# Design review: a minibinder against a bacterial lipoprotein

The site on this bacterial lipoprotein posed a mixed chemical problem. An exposed strand offered backbone groups for hydrogen bonding, among nonpolar side chains and loops carrying both kinds of charge. A binder had to cover that surface while compensating for the water it displaced from the polar groups.

Target sequence: MKRAPLLMMAVLLAGCATQDRLTTADTRSENVGHQRLRPDAGGGTGQIQPYALAASEGYRMPQLHTAPDPVVGERDPRTSLPPTTVCLQVVVDAQGSVERSIPLTDRSECSAGEAPENAPLLQAAQEAVAMWKYSSAAVCDFAAGKVPADRGDCRSAERVEPVAVTLQYAFTFEVVKGRQTVRTQGK

Starting design, a 69-residue minibinder: SSRLIFFYMNENGEPLTIPIEKKKKVKKFDEKTYKKLEKEIDELAKAKGIDISENEKKRIIKQIKLVIQ

Co-folded model of the target and the binder:
Amino acid sequence: MKRAPLLMMAVLLAGCATQDRLTTADTRSENVGHQRLRPDAGGGTGQIQPYALAASEGYRMPQLHTAPDPVVGERDPRTSLPPTTVCLQVVVDAQGSVERSIPLTDRSECSAGEAPENAPLLQAAQEAVAMWKYSSAAVCDFAAGKVPADRGDCRSAERVEPVAVTLQYAFTFEVVKGRQTVRTQGK
Amino acid sequence: SSRLIFFYMNENGEPLTIPIEKKKKVKKFDEKTYKKLEKEIDELAKAKGIDISENEKKRIIKQIKLVIQ
């Protein structure tokens, strides 16, 4: 009597392991490609100065403090979506509200926003940023001899003028088949 | 109230910030405005030691146009 219990090759199991745990609202724009453009997008200091400022002027970066995540919901029927990045130009007014947002596709990391099937992702991102709130950007004037080392620190300025600013954000969406699993990953 | 700060970060992570004067009335984006922006971008990039290609400059100006309309 010959029985050959053939060992089943489990080759078909290796391809499904350890899928990405990111959610569609993985992070606010601070954690995507445009974070490199805005390493301190929530910061109030002027790590980046407008080059056209007079010697006695300072520039305070806008500071994001209320930022609900995008919600895709049923507007995108796809049940599986690999990490997909779309980008926005966001116009923040002098009161710290989002005046408008415009799809940004002219960067290599933003090209997925050109695809019609990704329009729901852009829409979700635009609806989210419309609810965002900032401490506005500002240009400030210092008295002669009182220009601080950090020219983005307007606390000692004689005058603070809130200004509108454009910012760039990237949003990375992902949909994992079946149940979404959300994990907080330290870096 | 008269300034819009257009923030741009190139692919190398180098920032360029372009102050734009907001007018009370929306003006057409004409050739004179385009040429003024080209010159301003060239001066700002030169002052910061940043290389901006002609194609990248065109993209920046296109983005500015979209924002100010």

All structures were computational predictions, and every outcome was calculated at the modelled interface rather than measured. Each variant was made from the baseline, the best design up to that point, and compared with it. Residues belong to the binder unless identified as the target's.

## 1. I5→A, Q63→M and L66→Y

I5, in the first strand, lay against target Y59 and V165 and paired its backbone with target A164 and T166. In the second helix, Q63 touched target L104 and hydrogen-bonded to target Q168, while L66 met target I102.

The substitutions made predicted binding far weaker and were dropped. No reliable bound structure emerged. Alanine removed nonpolar bulk and methionine lacked glutamine's amide, both plausible costs, but their effects could not be separated from the tyrosine's.

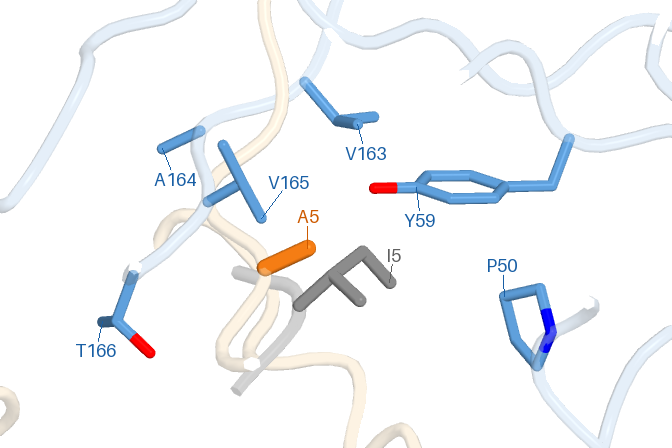
I5→A laid onto the baseline pose near target Y59, V165 and T166, with the old side chain gray, the new one orange and target residues blue. Dashes in these pictures mark polar contacts in a single prediction; only those that persist from model to model count as bonds in the text.

## 2. P15→D, L44→K and R59→Y

P15, in the second strand, touched target I48. L44, in the first helix, rested on target Y51, and R59, in the second, on target D106.

In predicted binding, this variant was far inferior to the baseline, which stood. It could not be placed on the target with confidence. Putting charges at nonpolar contacts may have hurt, as may removing a positive charge beside an aspartate.

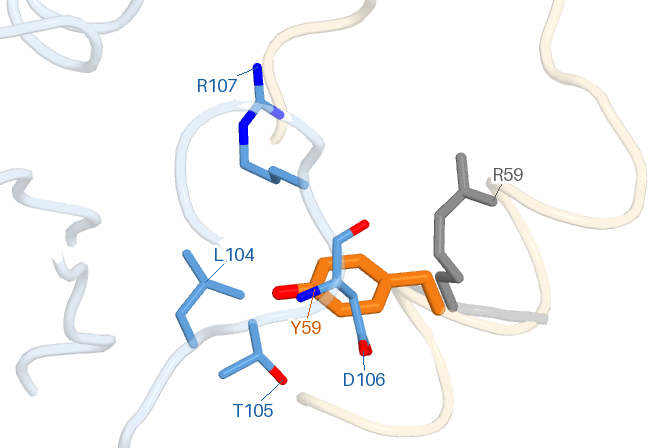
R59→Y laid onto the baseline pose, beside target L104, D106 and R107.

## 3. L4→F, F7→L and V67→I

In the first strand, L4 lay along target A164, V165 and T166, and F7 touched target I48 while its backbone bonded to target T166. V67, in the second helix, contacted target V91 and T166, with a backbone hydrogen bond to target R100.

The bottom line was much poorer predicted binding, and the set was discarded. Its position on the target was unresolved. Since every substitution stayed hydrophobic, shape probably mattered at one or more of these positions.

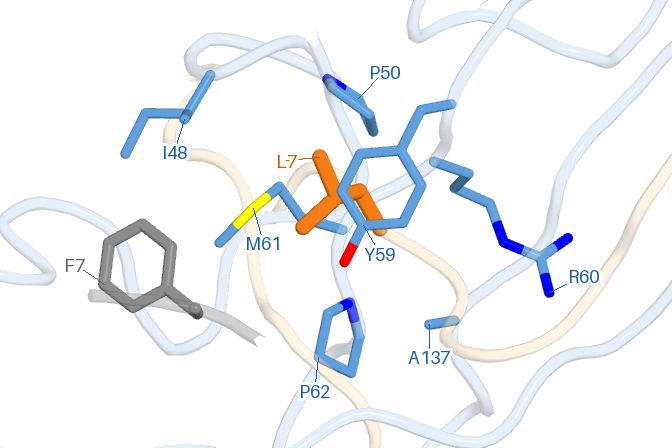
F7→L laid onto the baseline pose, near target I48, Y59 and M61.

## 4. I5→F

I5 sat where the binder's strand paired with the target's, its branched side chain against target Y59 and V165.

Modelling suggested that, upon I5→F, the binder lost much of its affinity, so the baseline stayed. No dependable complex was obtained. The larger, rigid ring may have lacked room as the binder then sat on the target.

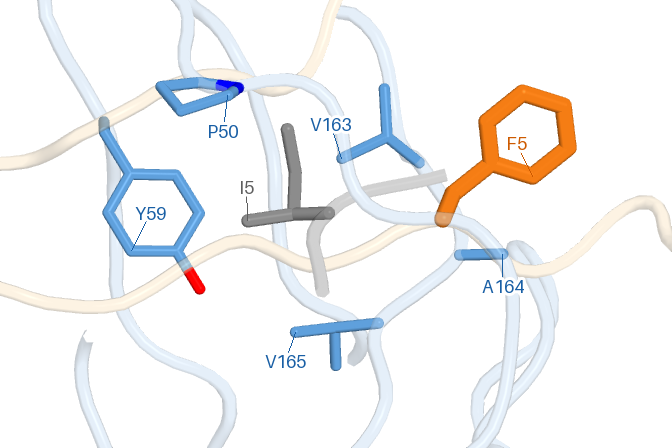
I5→F among target P50, Y59, V163 and V165.

## 5. T17→L

T17, in the second strand, rested against target P50.

The substitution made little difference to predicted binding and was not kept. L17 reached target V32, Q35 and Y59 and made a backbone hydrogen bond to that glutamine, while A47 gained contact with target R36. The new contacts apparently offered no net advantage over the old arrangement.

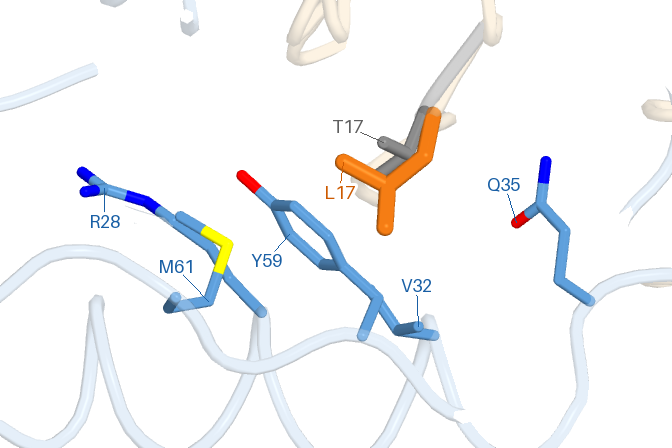
T17→L near target V32, Q35 and Y59, with the old binder laid onto the new pose.

## 6. I5→H, L44→Y and V67→W

All three original residues made aliphatic contacts: I5 with target Y59 and V165, L44 with target Y51, and V67 with target V91 and T166.

As a binder, the variant was predicted to be far inferior to the baseline and was set aside. It had no well-defined binding mode. A polar histidine in a nonpolar patch, or crowding by any of the rings, could have been responsible.

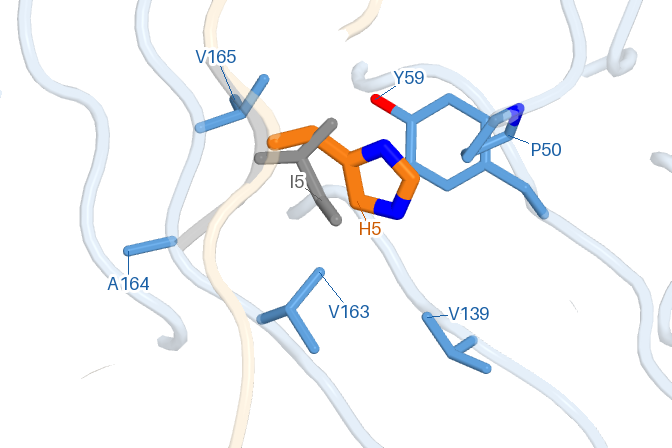
I5→H laid onto the baseline pose, among target Y59, V139, V163 and V165.

## 7. F6→D, E11→D and P15→K

F6, in the first strand, contacted target Q89 and T166. The loop residue E11 lay near the like charge of target E109, and P15 touched target I48.

The computed verdict was much poorer binding, leaving the baseline unchanged. No trustworthy contacts could be read. Aspartate is a poor strand former and cannot replace aromatic packing, which made F6→D a suspect, although it was never tested alone.

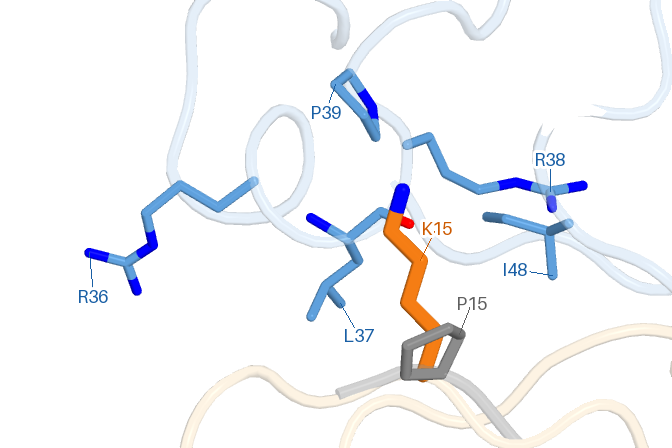
P15→K laid onto the baseline pose, near target R36, R38 and I48.

## 8. Y8→R

Y8, in the first strand, only grazed target R107 and Q168.

Modelling indicated a large loss of affinity upon Y8→R, and tyrosine stayed. The variant's placement was uncertain, and such faint original contacts did not explain the loss. Arginine may have been repelled by target R107, or the aromatic ring may have supported the binder's own fold.

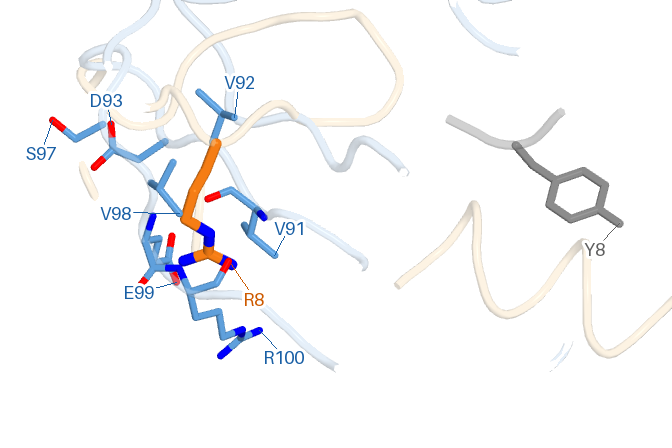
Y8→R laid onto the baseline pose, with target V91, D93, E99 and R100.

## 9. I5→F, P15→E and E40→F

I5 lay against target Y59 and V165, and P15 against target I48. E40, in the first helix, had no consistent partner on the target.

Together the substitutions made predicted binding stronger, and all three entered the baseline. The binder shifted on the target. F5 kept the isoleucine's contacts and backbone pairing and also reached target V139 and V163. F40 settled on target L37 and P50, whereas E15 merely brushed target T24, S29 and K187.

Along the first helix, K36 now met target D40, and E43 and L44 met target L37. In exchange, F6 left target Q89, L66 left target I102, and F7 lost its backbone bond to target T166. Because I5→F alone had fared badly, the ring probably depended on its companions, perhaps through a repositioning anchored by F40. No single substitution could be credited.

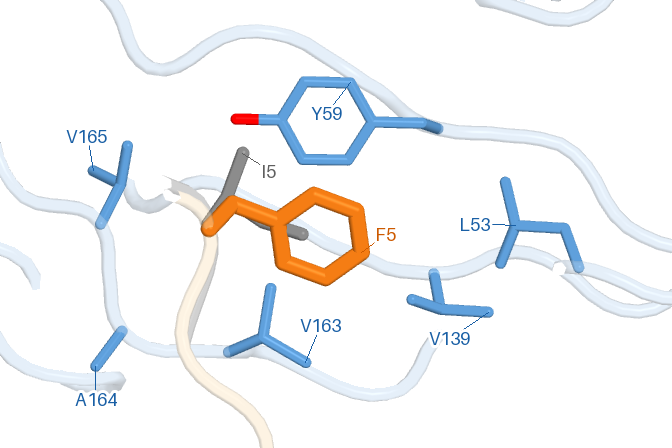
I5→F among target Y59, V139, V163 and V165, with the old binder laid onto the new pose.

## 10. Y8→W

In this baseline, Y8 made only glancing contact with target R107.

For predicted binding, Y8→W left the binder on par with the baseline, and it was not adopted. W8 lay against target R107 and Q168, and I20 gained target I48, but Q63 lost its contact with target Q89 and its hydrogen bond to target Q168. Gains and losses may have cancelled. Set beside the arginine variant, this suggested a position better suited to an aromatic ring.

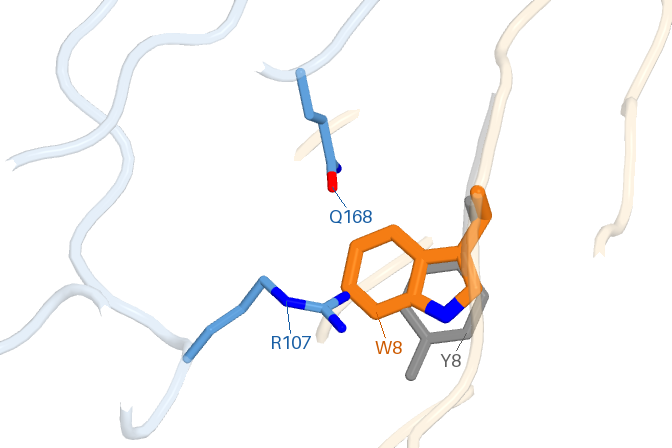
Y8→W beside target R107 and Q168.

## 11. F5→W

F5 occupied the patch formed by target Y59, V139, V163 and V165, its backbone paired with target A164 and T166.

The bottom line on F5→W was far poorer computed binding, so phenylalanine remained. No convincing bound arrangement was found. The indole was probably too bulky to fit without disturbing its surroundings.

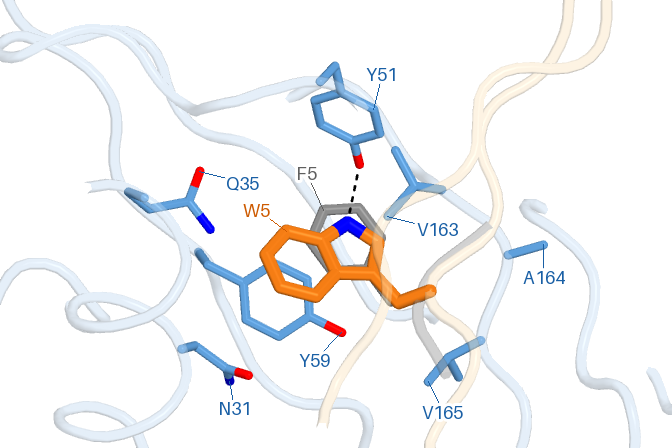
F5→W with target Y51, Y59, V163 and V165.

## 12. F6→P

F6 rested on target T166, directly beside the paired backbone of F5.

Modelling suggested that affinity fell sharply upon F6→P, which was rejected. The complex could not be modelled reliably. Proline lacks an amide hydrogen and constrains the backbone, so it likely distorted the strand that paired with the target.

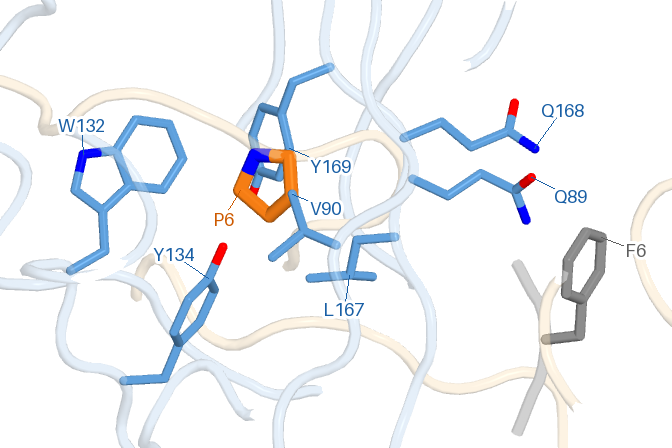
F6→P laid onto the baseline pose, near target Q89, L167 and Q168.

## 13. N10→T

N10, at the end of the first strand, scarcely reached target R107.

N10→T made predicted binding stronger and was carried forward. T10 touched target R107 just as lightly, while K36 lost contact with target D40 and E43 with target L37. The contacts did not explain the gain. Threonine's β-branched side chain favors extended backbones and may have steadied the strand.

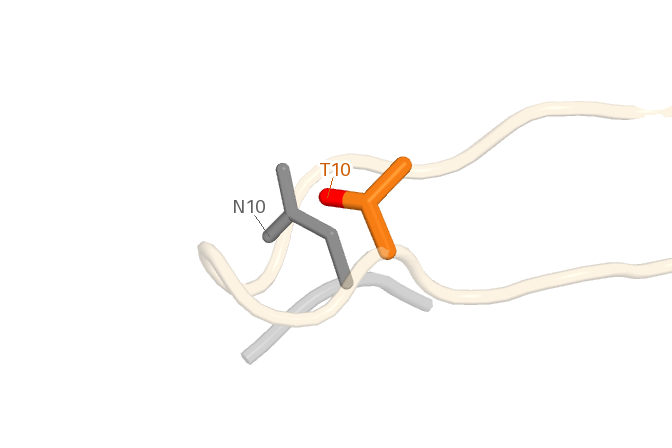
N10→T, with no target residue close enough to be drawn.

## 14. E15→P

E15, in the second strand, had no persistent contact with the target. This substitution restored the starting residue.

In predicted binding, E15→P made the binder superior to the baseline, which it replaced. P15 met target D26, and further along the strand T17 gained target E30, P19 target V32, and E21 target Y51. Proline may have helped by stiffening the strand and removing a negative charge near acidic target residues. The glutamate from variant 9 was evidently dispensable by this stage.

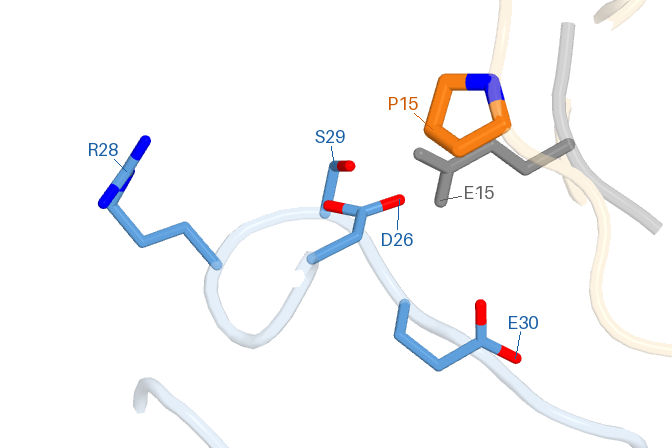
E15→P beside target D26, R28, S29 and E30.

## 15. F5→E, F6→M and E21→R

F5 was by now surrounded by target Y51, L53, Y59, V139, V163 and V165, and F6 touched target T166. E21, in the second strand, paired its backbone with target Q49 and leaned on target Y51.

The net result was much poorer predicted binding, and none of the three was kept. The model gave no credible placement. Burying a carboxylate in the nonpolar pocket around position 5 seemed the likeliest cost, though the other substitutions may have contributed.

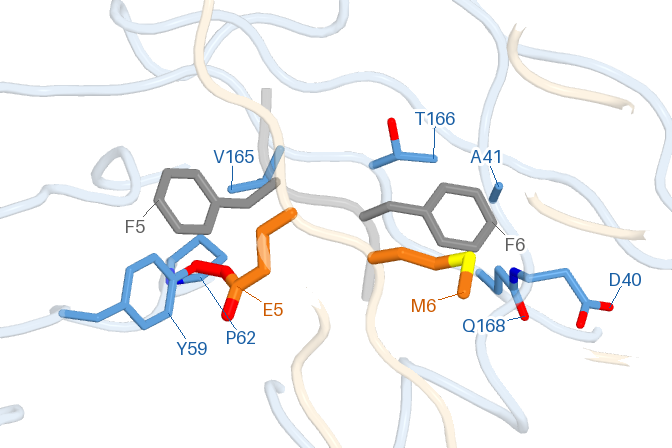
F5→E and F6→M with target Y59, V165, T166 and Q168.

## 16. F5→W

This substitution was tried again on the newer baseline, where F5 touched target Y51 and L53 as well as its earlier partners.

Modelling indicated that the binder lost much of its affinity, and F5 was retained. W5 kept the backbone pairing and most of the pocket contacts, but no longer touched target Y51. F40 also lost that tyrosine, R3 lost target V139, and the binder's L37 lost target P50. The larger ring appeared to enter the pocket at the expense of the packing around it.

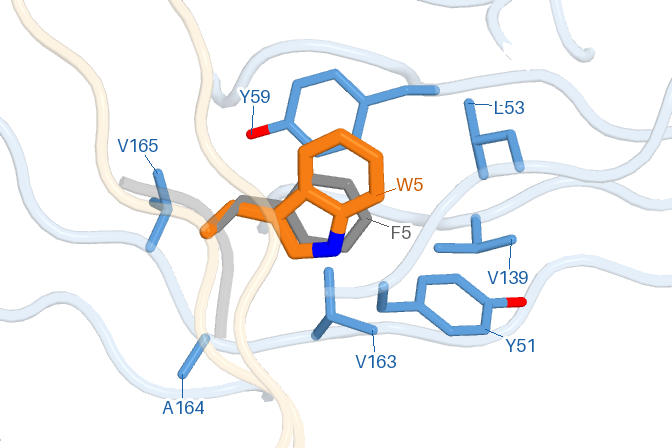
F5→W among target Y51, L53, Y59, V139 and V165.

## 17. V26→K

V26, in the loop after the second strand, lay against target I48.

V26→K made predicted binding far weaker, and valine stayed. The variant had no reliable orientation on the target. A long, charged side chain was presumably a poor partner for the isoleucine that the compact valine had covered.

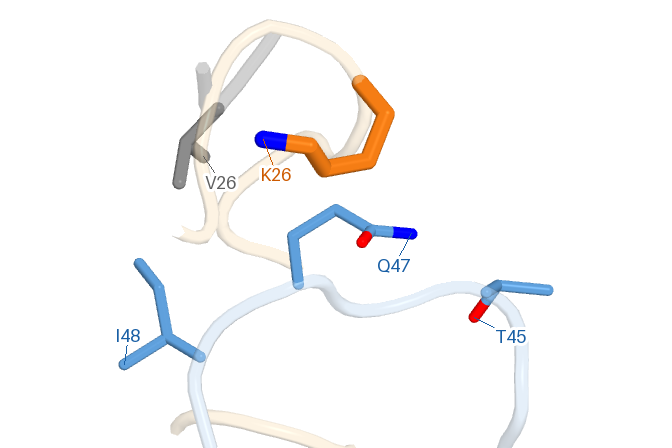
V26→K laid onto the baseline pose, near target T45, Q47 and I48.

## The resulting design

Variant 14 was the best overall and was predicted to bind far better than the starting design, from which it differed by I5→F, N10→T and E40→F.

Final sequence: SSRLFFFYMTENGEPLTIPIEKKKKVKKFDEKTYKKLEKFIDELAKAKGIDISENEKKRIIKQIKLVIQ

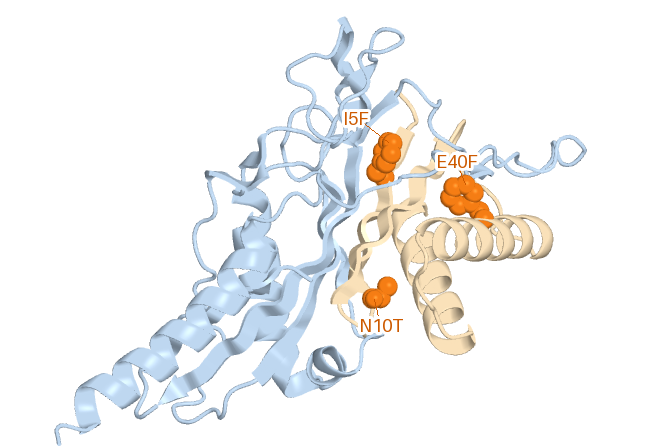
The whole final complex, with the target pale blue, the binder pale orange and the side chains that differ from the start as orange spheres.

## What this target wants from a binder

The predictions favored backbone pairing along both binder strands: F5 and F7 with the target A164–T166 stretch, and P19 and E21 with target Y51 and Q49. Position 5 filled the central nonpolar pocket. Phenylalanine suited it once the binder had shifted, in designs that also placed F40 on target L37, P50 and Y51. Threonine was preferred at position 10, proline at 15, an aromatic ring at 8, and nonpolar valine at 26 against target I48. The second helix held R59 on target D106, the Q63 amide at target Q168, and V67 on target Q89 and T166, although none of these was varied alone.

The predictions disfavored tryptophan at position 5, proline at 6, and positive charge at 8 or 26. Small, polar or charged residues at 5 also fared badly, though only tested alongside other substitutions. Extra contacts at 8 or 17 brought no predicted gain. Overall, the models favored intact strand pairing and a pocket filled without displacing the neighboring contacts.